Editing a nanobody against an actinomycete carrier domain

The surface this nanobody comes to cover is a patch of helices and adjoining loops on a carrier domain-containing protein from Actinomycetes. The patch mixes hydrophobic side chains with polar and acidic ones.

Target sequence: MTLFDEVFRVLVAMLDEDVADRRDELSASTPLQSLGMDSMKYINLLLSLEDIIGKELDEVAEHIDLAEITTVGDLVALVERLRAL

Starting nanobody: EVQLVESGGGLVQAGGSLRLSCAASGFTVSSVLMGWYRQAPGKQRVVVASIERDGSTEYANSVKGRFTISRDNAKNTVYLQMNSLKPEDTAVYYCARIATRGTRLIYSWGQGTQVTVSS

All structures and binding effects described here are computed, and none is measured. Residues are numbered sequentially along each chain, without an antibody numbering scheme. Each variant is made from, and compared with, the best design so far, called the template. The first template is the starting nanobody, which has no reliable predicted placement on the target.

Does changing E to K at position 58 and Y to K at position 107 compromise recognition of the target? Yes, recognition is predicted to suffer. The edits add positive charge to the binding loops CDR2 and CDR3, which might seem to suit an acidic target. Neither design settles into a clear pose, however, so contacts cannot explain the drop.

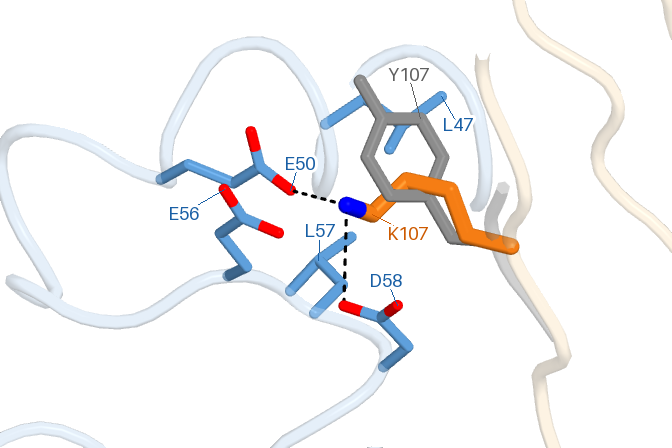
Y to K at position 107 near target L47, E56, L57 and D58, with the old binder laid onto the new pose; close-ups show the old side chain in gray, the new in orange and target residues in blue. These views use one predicted model apiece and draw its polar contacts as dashes; the description keeps to bonds found in a majority of the models.

Could you estimate whether L to P at position 105 strengthens, weakens or preserves binding? It weakens binding, by this prediction, and the placement stays uncertain. Proline restricts the backbone and lacks an amide hydrogen to donate, either of which could matter in CDR3.

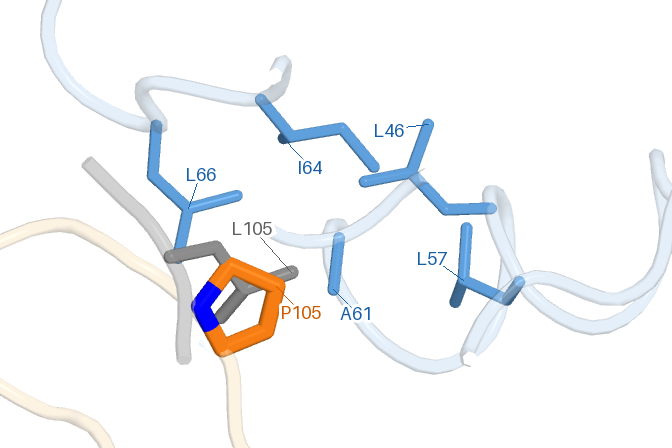
L to P at position 105, with target L46, L57, A61, I64 and L66.

Can I order E to R at position 58 with R to G at position 104 without worrying about losing binding? No, binding is predicted to drop. CDR2 trades a negative charge for a positive one, while CDR3 loses a long side chain and gains flexibility. There is no trustworthy pose to show which matters.

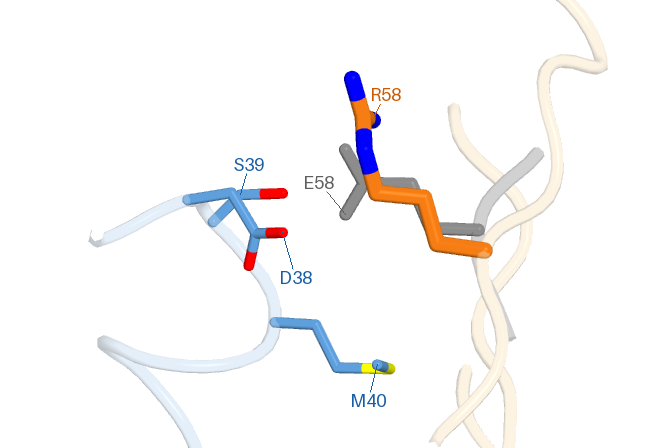
E to R at position 58, with target D38, S39 and M40.

What is the expected binding outcome of R to F at position 104? Probably improved binding, according to the model, and this variant becomes the template. A definite pose now emerges, with binder F104 in CDR3 lying against target H63, I64 and D65. The ring plausibly offers that stretch a firmer packing surface than a flexible, charged arginine does.

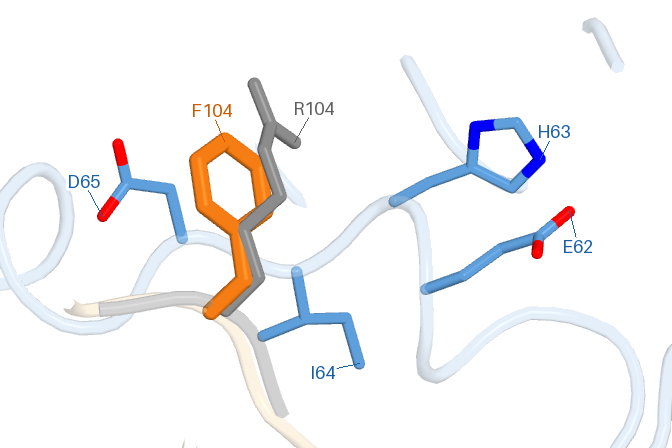
R to F at position 104, with target E62, H63, I64 and D65.

In short, what is the expected effect of R to E at position 101 with T to G at position 103? They are expected to diminish binding. In the template's CDR3, R101 has no consistent partner, but T103 hydrogen-bonds to target D65, pairs backbone to backbone with target L66 and rests on target A67. The variant has no dependable pose. Losing the threonine is a plausible cause, though a new negative charge could also hurt against this acidic target.

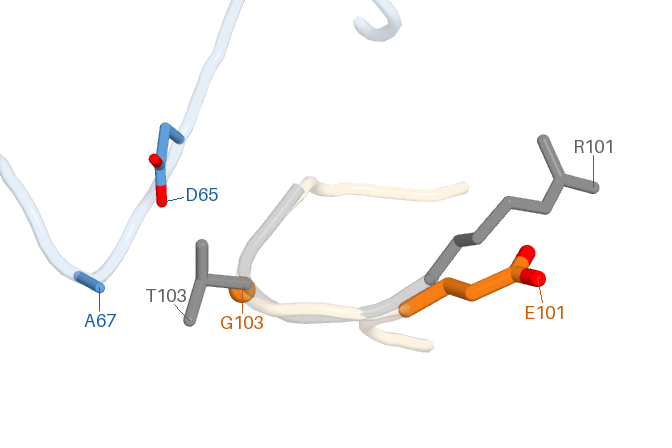
T to G at position 103 and R to E at position 101, with target D65 and A67.

How's binding affected by Y to R at position 59 with F to V at position 104? Negatively, in the prediction. Binder Y59 in CDR2 only grazes target M40, while binder F104 covers target H63, I64 and D65. With both replaced, the nanobody can no longer be placed reliably, and the two effects cannot be separated.

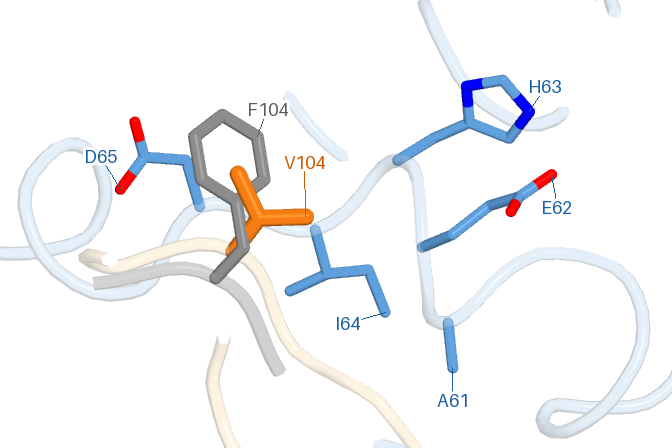
F to V at position 104, with target residues A61 through D65.

Does changing E to F at position 58 and F to Y at position 104 compromise recognition? Yes, predicted recognition is severely compromised. Binder E58 leans on target M40, close to the like charge of target D38, so a neutral ring looks reasonable there, and tyrosine adds only a hydroxyl to binder F104. Yet the pose becomes uncertain, leaving no new contacts to explain the loss.

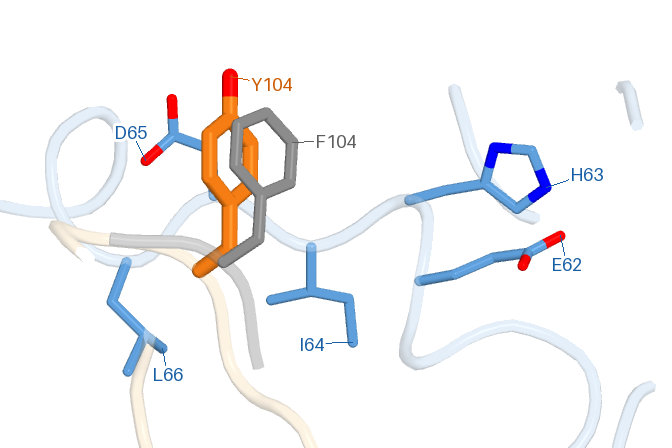
F to Y at position 104 near target residues E62 through L66, with the variant laid onto the earlier design's pose.

What is your best estimate for I to W at position 98 with Y to F at position 107? They greatly strengthen predicted binding, and both CDR3 edits join the template. Binder I98 touches target I43, whereas the broader W98 reaches target Y42 as well. Binder F107 keeps the tyrosine's contacts with target L57 and D58, and framework Q44 loses a hydrogen bond to target D51. Fuller hydrophobic packing may explain the gain, but the credit belongs to the pair.

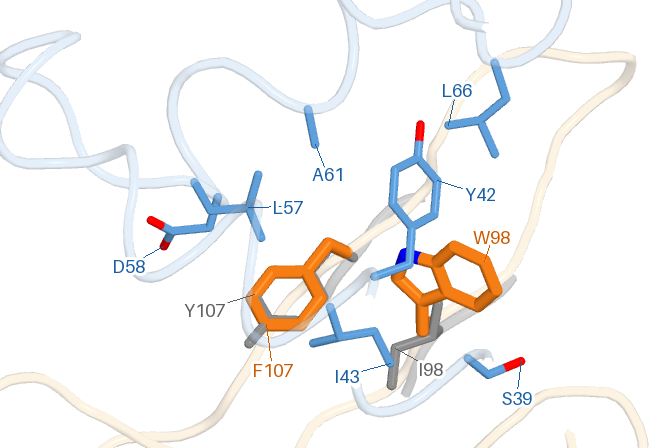
Y to F at position 107 and I to W at position 98, with target Y42, I43, L57, D58 and L66.

Can I order S to V at position 50 with T to I at position 57 without losing binding? Yes, binding is predicted to improve, and both CDR2 edits are carried forward. Binder position 50 meets target M40 before and after, and valine is plausibly the better match for a greasy methionine. Binder position 57 makes no lasting contact in either form, though an indirect contribution is possible.

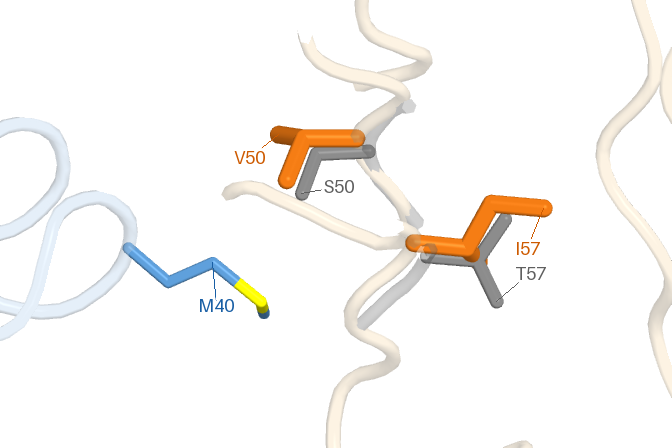
S to V at position 50 and T to I at position 57, with target M40.

What is the expected binding outcome of F to L at position 107? Probably diminished binding, by the model. Leucine still sits against target L57 and D58, but binder R45 loses its salt bridge to target E56, and binder W98 loses touch with target Y42 and L66. The phenyl ring may therefore help seat neighboring parts of the interface.

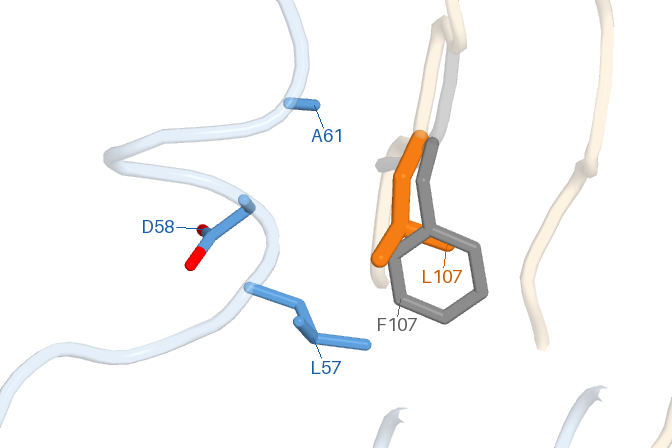
F to L at position 107, with target L57, D58 and A61.

Briefly, what is the expected effect of F to V at position 104 on its own? It is expected to have essentially no effect, and the template keeps F104. Valine touches target E62 and D65, where the ring covers H63, I64 and D65. A smaller hydrophobic side chain apparently suffices here, so the earlier loss with this edit may reflect its partner edit at position 59 or the different template.

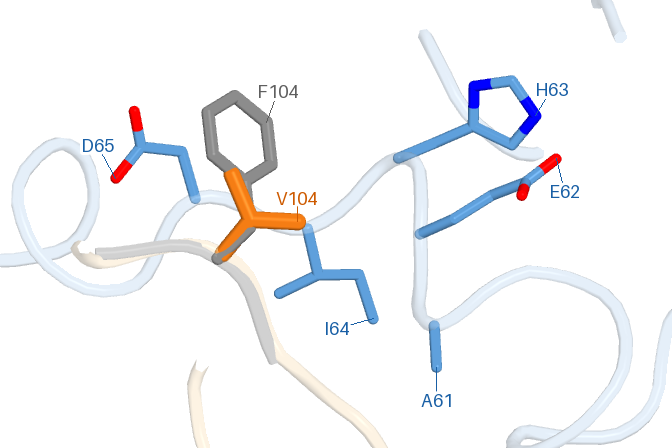
F to V at position 104, with target A61, E62, H63, I64 and D65.

How's binding affected by T to V at position 103 with F to I at position 107? Very negatively, in the prediction. Binder V103 keeps the backbone bond to target L66 but, lacking a hydroxyl, merely rests against target D65, and the contact with target A67 goes. Binder I107 reaches target L57 but not D58. Binder Q44, R45 and W98 also lose their links to target S48, E56 and Y42, respectively. Either edit could contribute.

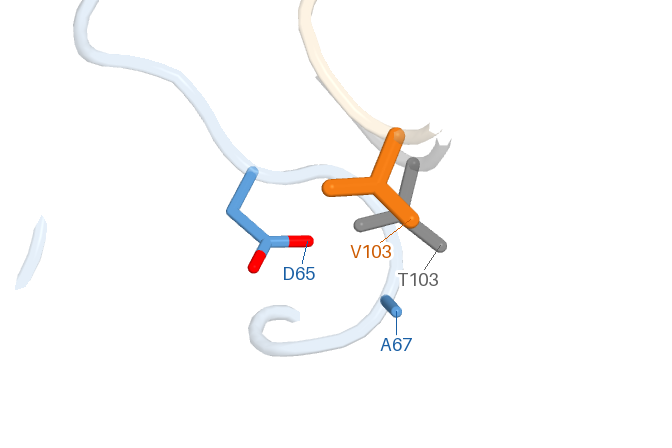
T to V at position 103, with target D65 and A67.

Does changing V to S at position 50 and F to Y at position 107 compromise recognition? Yes, predicted recognition falls sharply. Binder S50 only brushes target M40, while binder Y107 retains the contacts with target L57 and D58. Binder Q44 switches its hydrogen bond from target S48 to D51, and binder W98 parts from target L66. Both reversions put a hydroxyl beside hydrophobic surface, which may shift how the nanobody sits.

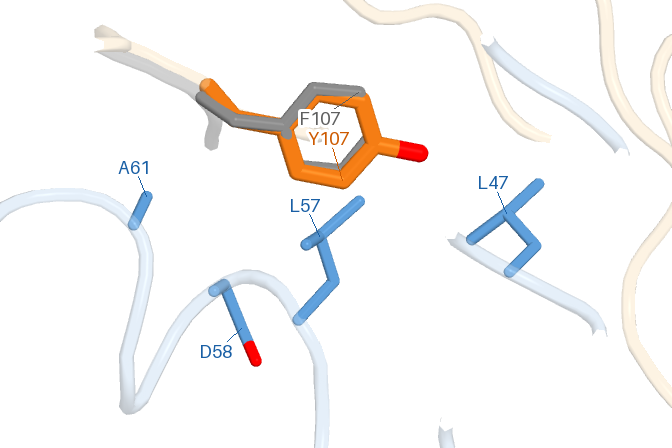
F to Y at position 107, with target L47, L57, D58 and A61.

Could you estimate whether E to V at position 58 with F to D at position 104 strengthens, weakens or preserves binding? The pair greatly weakens it, by this prediction. Binder V58 still touches target M40, but binder D104 replaces the ring's packing with a negative charge beside target D65. Binder V50 also loses target M40, and binder W98 loses target L66. Repulsion between the aspartates is a likely factor, though this variant does not isolate it.

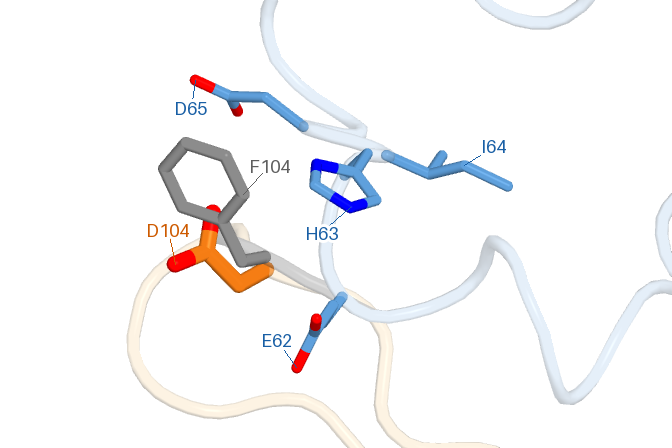
F to D at position 104, with target E62, H63, I64 and D65.

Can I order E to W at position 58 without worrying about binding? No, binding is predicted to drop. Tryptophan keeps the contact with target M40 and removes the like charge near target D38, yet binder W98 loses target Y42 and L66. The local contacts do not explain the result; perhaps the replacement nudges the whole nanobody out of position.

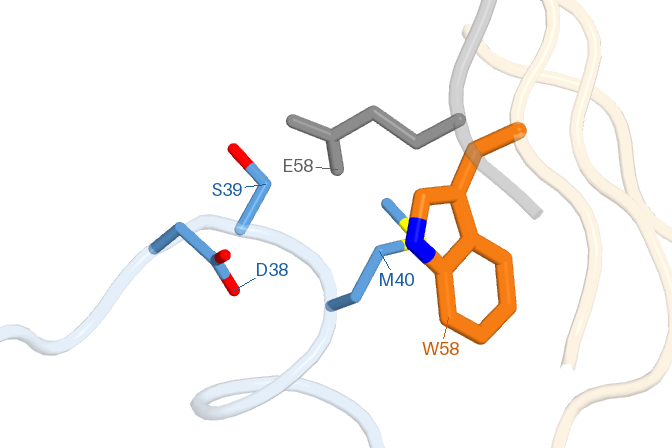
E to W at position 58, with target D38, S39 and M40.

What is the expected binding outcome of V to S at position 50 with F to R at position 104? Probably much diminished binding, according to the model. Binder S50 hardly reaches target M40, and binder R104 only skims target E62, I64 and D65. Two packed contacts loosen at once, and a positive charge near the target's acids apparently does not compensate.

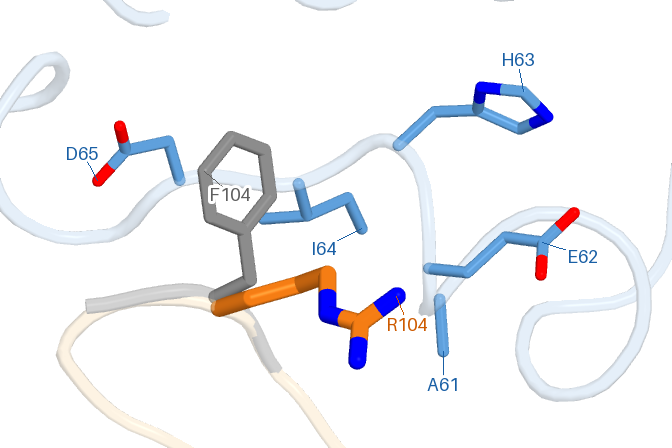
F to R at position 104, with target residues A61 through D65.

For my report, what is the expected effect of L to N at position 105? It is expected to diminish binding greatly. Binder L105 nestles among target A61, I64 and L66 and pairs its backbone with that of I64. Asparagine hydrogen-bonds to the backbone of target E62 and I64 but packs against A61 alone. Binder T103 loses target L66 and A67, binder W98 trades target Y42 for L57 and A61, and binder F104 gains target E62. The loop seems to rearrange without its hydrophobic anchor.

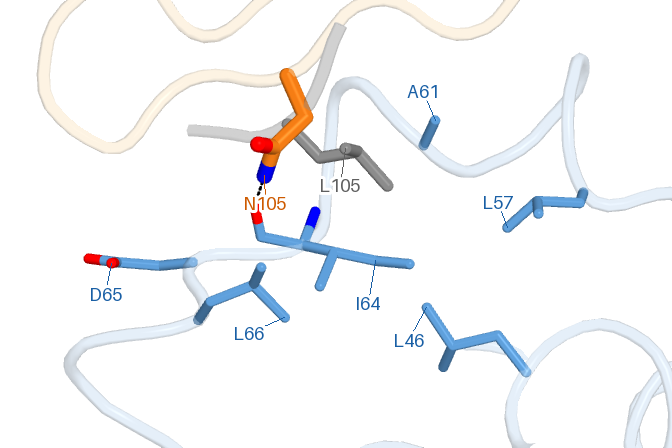
L to N at position 105, with target L46, L57, A61, I64, D65 and L66.

The best design overall carries S to V at position 50, T to I at position 57, I to W at position 98, R to F at position 104 and Y to F at position 107. It is predicted to bind far better than the starting nanobody, with a confidently modelled interface.

Final nanobody: EVQLVESGGGLVQAGGSLRLSCAASGFTVSSVLMGWYRQAPGKQRVVVAVIERDGSIEYANSVKGRFTISRDNAKNTVYLQMNSLKPEDTAVYYCARWATRGTFLIFSWGQGTQVTVSS

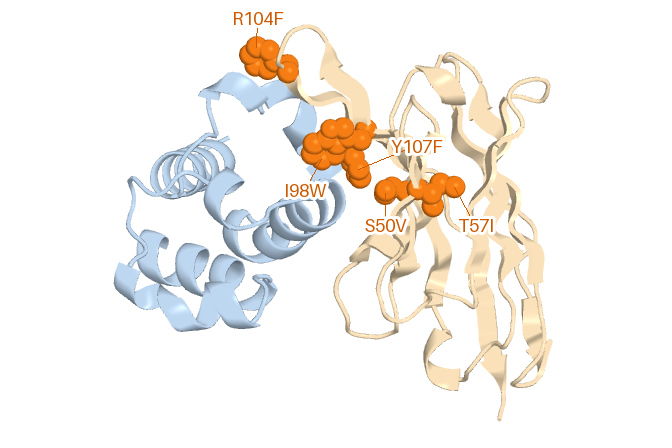
The whole final complex, with the target in pale blue, the binder in pale orange and the side chains that differ from the start as orange spheres.

What does this target want from a binder? The predictions favor a largely hydrophobic CDR3, with leucine at position 105 against target A61, I64 and L66, and phenylalanine at 107 against target L57 and D58. Position 104 suits a nonpolar side chain, with phenylalanine and valine about equal in the final template. On the evidence of paired edits, they also favor tryptophan at 98 across target Y42, I43, L46 and L66, threonine at 103 to hydrogen-bond with target D65, and valine at 50 against target M40.

Around that core, the model places binder Y37, V47 and W109 over target M40, I43, N44 and L47, while binder Q44, R45 and E52 make polar links to target S48, E56 and S39. None of these binder positions is tested by an edit.

The predictions disfavor proline or asparagine at binder position 105 and aliphatic replacements for the ring at 107. Variants that put a charge at 104 or restore serine at 50 also fare badly, though always alongside another edit. Finally, they favor keeping binder E58 despite its acidic neighbor, since every variant that replaces it does worse.